Changing a nanobody's interface with an ankyrin repeat protein

Target, an ankyrin repeat domain-containing protein from Actinomycetospora (possibly one domain of it): MGDVEDAVTARDVVVGLVDAASRGLDDAVTALLHVSPSPGWDEVDLAFWSACRGGHLSTVEILFRHGAQLNRCQHHLGQTPLDAAIASGDEDLVRWLRVRGGSTAAGLRRP

Starting nanobody: QVQLQESGGGLVQAGGSLRLSCAASGNEEDYLVLGWYRQAPGKEREFVAAIRWSGSTKYADSVKGRFTISRDNAKNTVYLQMNSLKPEDTAVYYCASRDEQYWGQGTQVTVSS

In silico complex, binder last:
């Protein structure tokens, strides 16, 4: 009984926008972006990075259309969304970011 | 592609107020985020404020409590209400799109003592 309840609770529980984005939960991300007050500036950008790390192109598109910064480097990791996407191994997502001007952290530091 | 047109700059005495406007046109995707930057003579351009389509905002510490960014999505226009102006706010103010990809031509704000 606890295992079933724990599984359902863990599977259905969304802690917030970043969690939903990291898991590719498009409907949850969409709902959370429309709460009032809207999600904080830094939270949207972290969610965008996290969706890229998870390889979730459809989620990335949702957050991008909400205004996530394409090249915001996550300070703790030194990684842009493109760096995260490369790490995910999702080639379609990498391509999607590149055609829109996505850059790696190394590319942004060029003299 | 997006075109950004600033307006509303001018000369004002310290303690006064100005309201800047930035009208955006072109590809809607390119102005889902708009922001204000400023550059004083001999200084590097610095971030002032930004706003998302949703209305979520971000401010530089130096302007918090004095400046308010807002937007009218029906007009694709972003505003910067600048109150309690100080001589150190004197700069050319630029509107910029997401990730500073596109810039307007700038509008001069001069705050006299």
């Amino acid at each position: 009984m606890g295992d079933v309840e724990d599984a359902v609770t863990a599977r259905d529980v969304v802690v917030g926008l970043v969690d939903a984005a990291s898991r590719g939960l498009d409907d949850a991300v969409t709902a959370l972006l429309h709460v009032s007050p809207s999600p904080g500036w830094d939270e949207v950008d972290l969610a965008f990075w996290s969706a890229c790390r998870g390889g979730h192109l459809s989620t990335v598109e949702i957050l991008f259309r909400h205004g996530a910064q394409l090249n915001r480097c996550q300070h703790h990791l030194g990684q842009t969304p493109l760096d995260a996407a490369i790490a995910s191994g999702d080639e379609d997502l990498v391509r999607w970011l590149r055609v829109r001007g996505g850059s790696t952290a190394a590319g942004l530091r060029r003299p | 592609q997006v075109q950004l047109q600033e307006s509303g700059g001018g000369l004002v005495q310290a303690g006064g107020s100005l309201r800047l406007s930035c009208a955006a046109s072109g590809n809607e995707e390119d102005y889902l985020v708009l922001g204000w930057y400023r550059q004083a003579p001999g200084k590097e351009r610095e971030f002032v404020a930004a706003i998302r389509w949703s209305g979520s905002t971000k401010y530089a510490d130096s302007v918090k409590g004095r400046f308010t960014i807002s937007r009218d999505n029906a007009k694709n226009t972003v505003y910067l209400q600048m109150n309690s102006l100080k001589p150190e706010d004197t700069a050319v103010y630029y509107c910029a799109s997401r990730d500073e990809q596109y810039w307007g031509q700038g509008t001069q704000v001069t705050v006299s003592s």

The site on the target combines helical residues (W41, D42, V44, D45, F64, R65, H66, R100) with loop residues (S38, the stretch from G67 to R72, and G101). Numbering runs sequentially along each chain, not by an antibody scheme. All structures and binding outcomes here are computed predictions, not assay measurements. Each mutant is made from the best design so far, the parent, and compared with it. Changes are always in the nanobody, and target residues are marked as such.

R52Q replaces a CDR2 arginine that forms a salt bridge with target D45, hydrogen bonds to the backbone of target W41 and G67, and rests against those two and V44. It seems from the prediction that this mutant binds far less strongly than the parent. No reliable bound arrangement emerges. Glutamine is shorter and neutral, so it probably cannot replace arginine's combination of reach, charge and hydrogen bond donors.

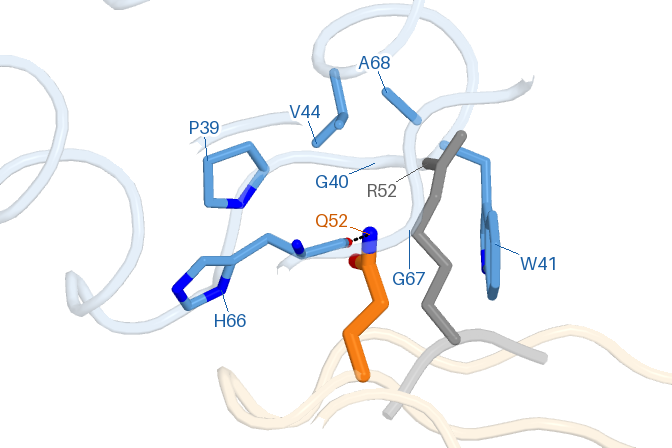
R52Q near target W41, V44 and G67, with the old side chain gray, the new one orange and target residues blue. Each close-up shows one of several predicted models, with close polar atoms joined by dashes; the text counts only contacts that most of the models share.

L32F with R52S changes that same arginine and a CDR1 leucine lying against target R65. The pair is predicted to perform far worse than the parent, with no dependable placement on the target. Losing the arginine could be enough to explain this, although the two changes are not separated here.

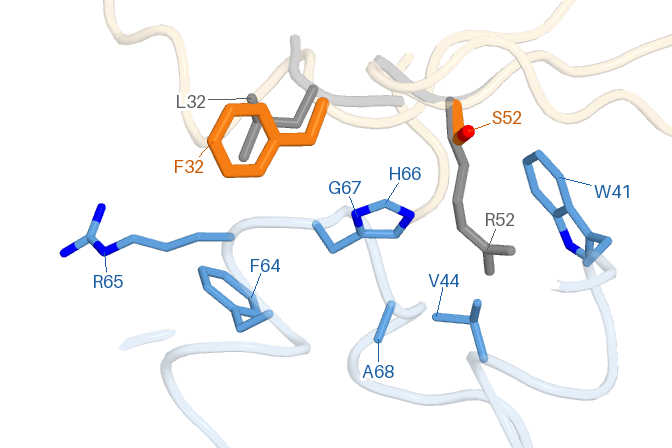
L32F and R52S laid onto the parent's pose, near target W41, R65 and G67.

R98K with D99Q alters CDR3. R98 hydrogen bonds to the backbone of target F64 and A68 and touches F64, G67 and Q69, while D99 lies along target Q69 to N71 and bonds to the backbone of L70 and N71. Predicted affinity stands far below the parent's. K98 holds no stable contact and Q99 only grazes the loop. These conservative-looking changes probably disturb the precise geometry that backbone hydrogen bonds need.

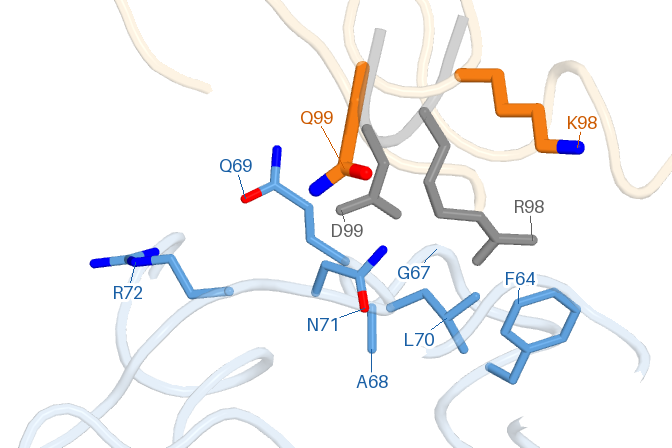
R98K and D99Q beside target F64 and the loop from G67 to R72.

R52M with S56F replaces the arginine that pairs with target D45 and a CDR2 serine that skims target S38 to W41. Owing to these changes, the modelled complex weakens greatly, and its arrangement is uncertain. Methionine is long but offers neither charge nor side-chain donors, a likely problem whatever F56 does.

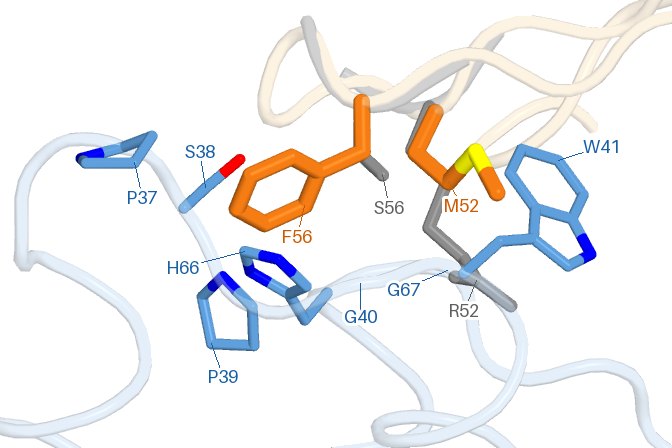
R52M and S56F laid onto the parent's pose, near target S38, W41 and G67.

V33Y with S54A changes a CDR1 valine touching target W41 and G67, and a CDR2 serine just brushing target S38 and H66. This mutant appears to bind far more strongly than the parent in the model, and becomes the new parent. Y33 contacts target W41 and Q69 and hydrogen bonds to Q69, A54 stays marginal, and the nanobody's Q101 gains a bond to the backbone of target R100. The larger aromatic side chain plausibly fills the space better, but neither change is tested alone.

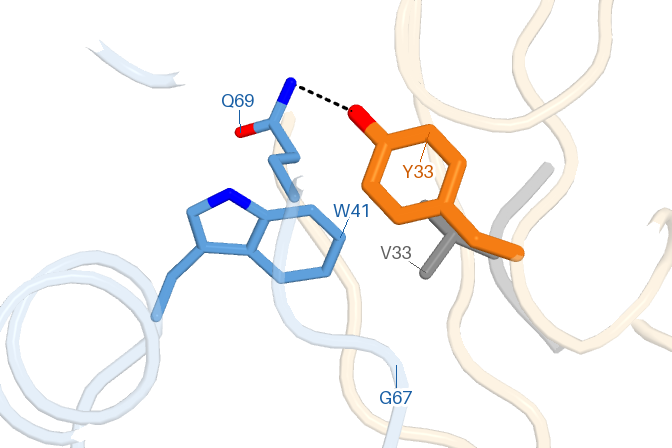
V33Y with target W41, G67 and Q69.

Y33Q with A50Q replaces that tyrosine and a CDR2 alanine, both in contact with target W41. Against the target, the computed performance is far worse than the parent's. Both glutamines still touch W41, and Q33 bonds to the backbone of target G67, but its contact with Q69 is gone. Flexible polar side chains may cover the tryptophan less well than a ring and a methyl group.

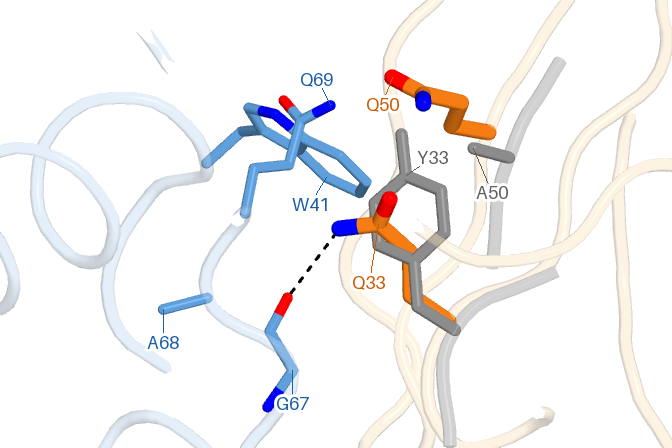
Y33Q and A50Q near target W41, G67 and Q69.

R98N changes only the arginine that bonds to the backbone of target F64 and A68. Expected affinity falls far below the parent's. N98 finds no lasting partner, and although some packing appears elsewhere, the nanobody loses both Y33's bond to target Q69 and a salt bridge the parent makes from K58 to target D42. Asparagine is probably too short to anchor CDR3.

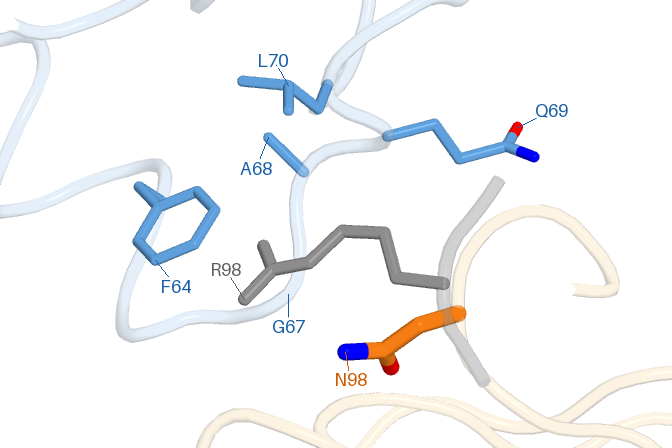
R98N near target F64, A68 and Q69.

R98I with D99W swaps out both CDR3 residues that grip the backbone between target F64 and N71. With these changes the predicted complex weakens sharply and has no trustworthy pose. Hydrophobic bulk seems a poor substitute where the target offers polar backbone groups.

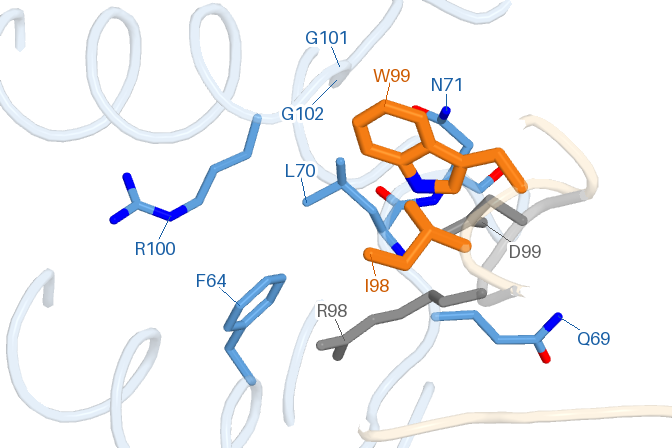
R98I and D99W laid onto the parent's pose, near target F64, L70 and N71.

K58L replaces a CDR2 lysine that lies on target W41 and pairs with D42, though it also sits near the positive R72. The prediction suggests much weaker binding than the parent's. Leucine keeps the W41 contact and removes the clash of charges, so the lost salt bridge likely matters more than that repulsion.

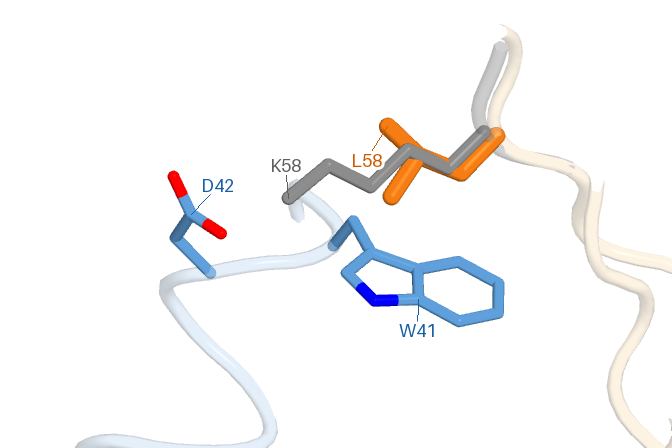
K58L with target W41 and D42.

R52I returns to the arginine that links target W41, D45 and G67. This mutant is computed to perform far worse than the parent, and no convincing complex forms. Isoleucine could in principle pack on W41, so the missing reach and polar bonds are the likely cause.

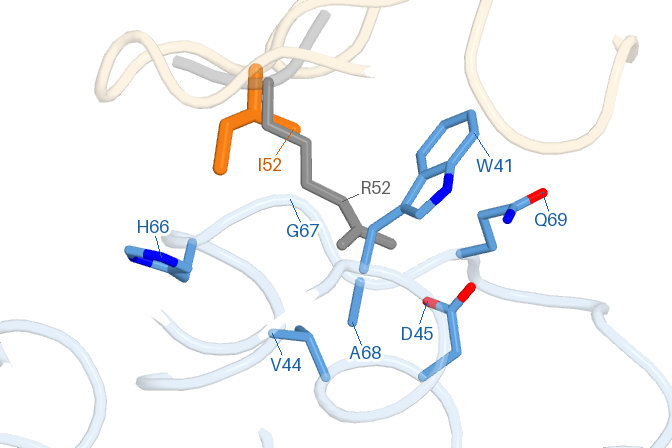
R52I near target W41, V44, D45 and G67.

L32F, now alone, changes the leucine against target R65. Predicted affinity is about level with the parent's, and the change is not kept. F32 touches target F64 as well as R65, and Y33 adds a contact with G67, to no evident benefit. This tolerance points to R52S as the likelier culprit in the earlier pair.

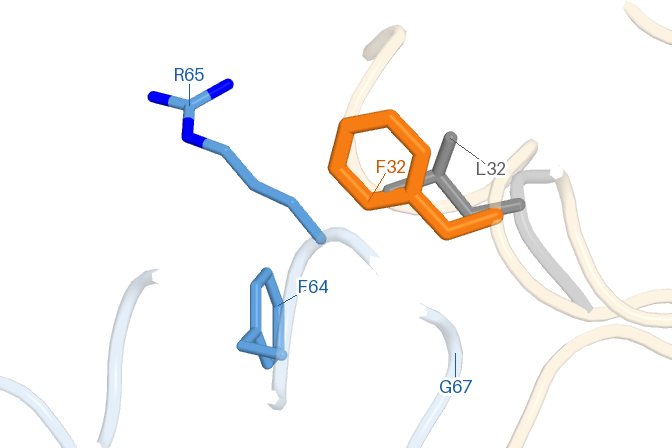
L32F with target F64, R65 and G67.

E29Y with I51V changes a CDR1 glutamate, which starts out against target F64 and paired with R100, and a CDR2 isoleucine that hardly reaches target W41. Owing to the pair, the modelled complex weakens greatly. Y29 instead packs against and hydrogen bonds to target R65, while V51 remains peripheral. Giving up the F64 contact and the negative charge may be costly, but I51V could contribute.

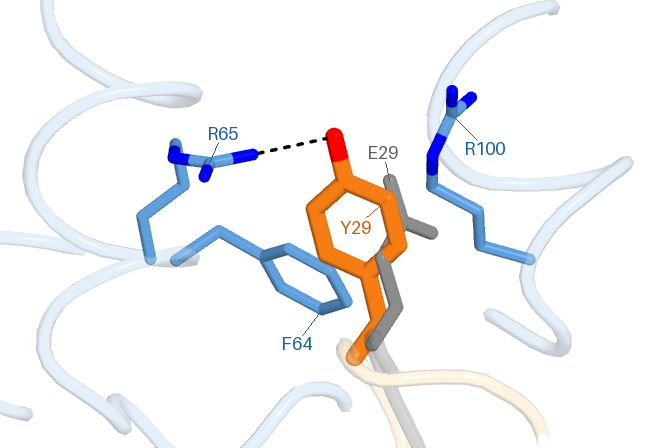
E29Y near target F64, R65 and R100.

D99S changes only the aspartate bonded to the backbone of target L70 and N71. The mutant seems to bind far less strongly than the parent in the prediction, with no well-defined pose. A single hydroxyl probably cannot stand in for a carboxylate that accepts hydrogen bonds through two oxygens.

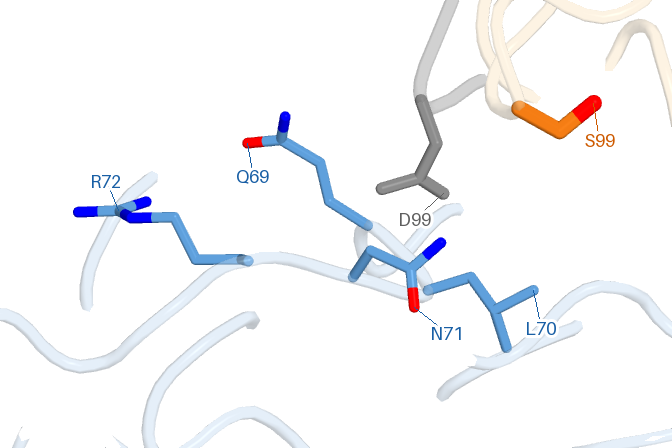
D99S beside target Q69, L70, N71 and R72.

R52S with K58R changes the two residues that pair with target D45 and D42, respectively. Its predicted performance is far worse than the parent's, and its placement is unresolved. Position 58 stays positive, so losing R52 is again the simplest explanation, leaving the effect of K58R unknown.

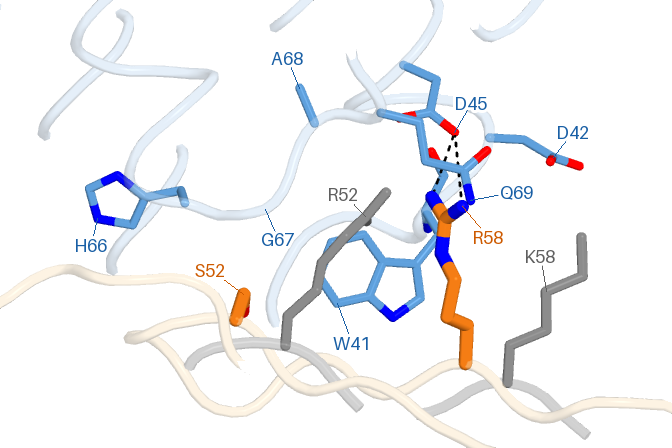
R52S and K58R near target W41, D42 and D45.

R98V with D99K replaces the CDR3 pair bonded to the backbone of target F64, A68, L70 and N71. Computed affinity stands far below the parent's, without a credible bound structure. Valine has no side-chain donors and lysine no acceptors, so both sets of bonds are presumably lost.

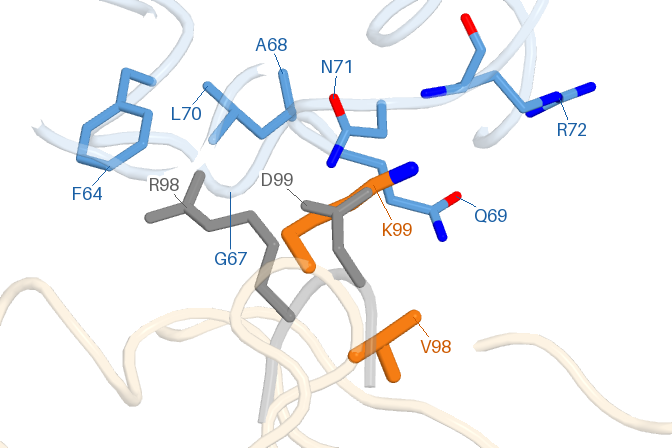
R98V and D99K laid onto the parent's pose, near target F64, A68, L70 and N71.

S56N with R98K changes a serine at the edge of target W41 and the arginine bonded to target F64 and A68. The predicted complex weakens greatly as a result. N56 bonds to target S38 and the P39 backbone and packs on W41, but K98 only touches F64, and the nanobody's Q101 loses its bond to target R100. Positive charge alone seems insufficient at 98, though S56N's share is unknown.

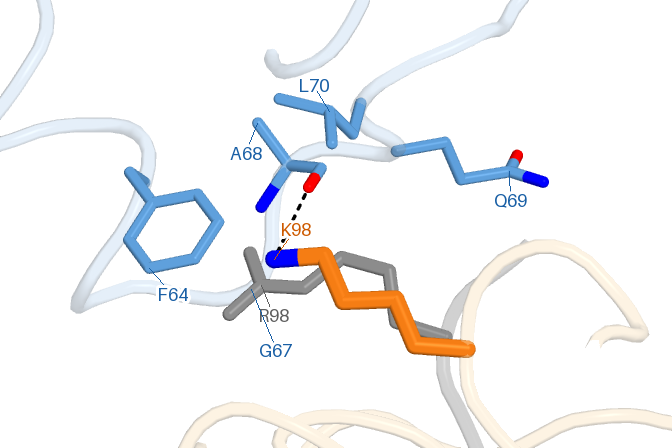
R98K near target F64, A68 and Q69.

T57I changes a CDR2 threonine only loosely in touch with target W41. The model suggests that it binds less strongly than the parent. I57 is just as marginal, so the contacts do not explain the loss.

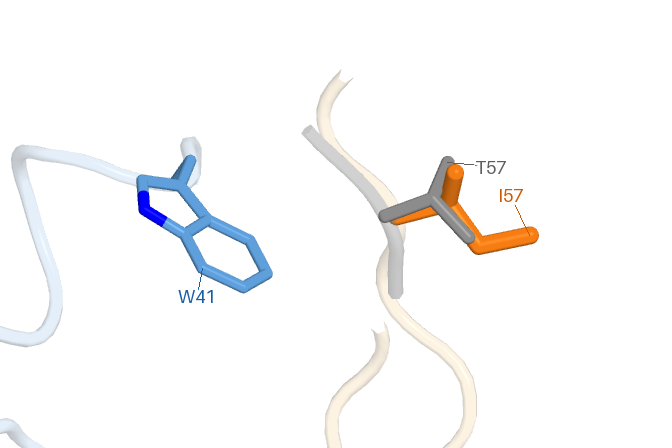
T57I with target W41.

L32A shortens the leucine lying against target R65. This mutant is predicted to perform better than the parent, and the change is kept. A32 only skims target F64 to G67, while the nanobody's W53 gains a backbone-to-backbone hydrogen bond with target H66 and Y33 gains contact with G67. Y33's hydrogen bond and R98's packing with target Q69 both disappear. Since phenylalanine brings no gain here, a small side chain may help by letting the neighboring loops settle closer.

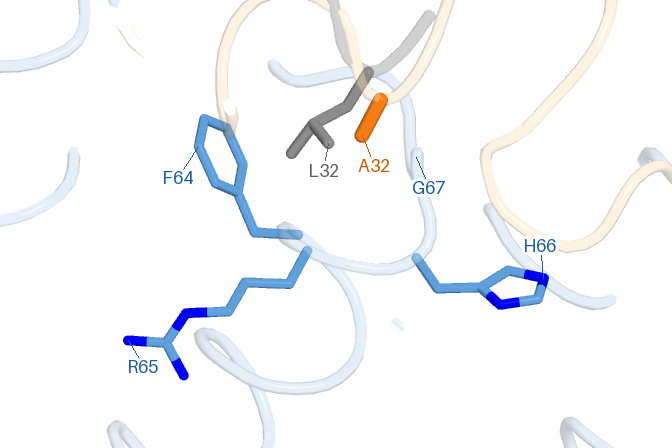
L32A near target F64, R65, H66 and G67.

The best design carries L32A, V33Y and S54A. It has a confidently modelled interface and is predicted to bind far better than the start.

Final nanobody: QVQLQESGGGLVQAGGSLRLSCAASGNEEDYAYLGWYRQAPGKEREFVAAIRWAGSTKYADSVKGRFTISRDNAKNTVYLQMNSLKPEDTAVYYCASRDEQYWGQGTQVTVSS

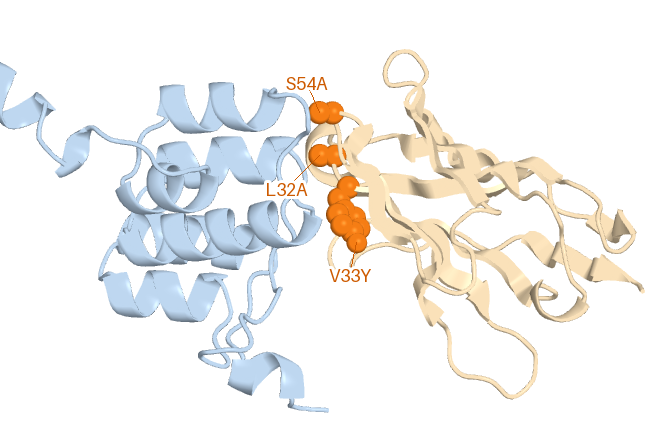
The final complex, with the target pale blue, the nanobody pale orange and the side chains that differ from the start as orange spheres.

For this target, the predictions favor a binder that surrounds W41 and makes well-placed polar bonds to the backbone from F64 to N71. On the nanobody, that means arginine at 52 for target D45 and the W41 and G67 backbone, arginine at 98 and aspartate at 99 for the backbone around the loop, and lysine at 58 for target D42. They also favor alanine at 32 and, on evidence from paired changes only, tyrosine at 33, alanine at 50 and 54, and glutamate at 29. They disfavor shorter or greasier replacements for the charged anchors, lysine at 98 and isoleucine at 57, and they give no reason to add bulk merely to gain contacts.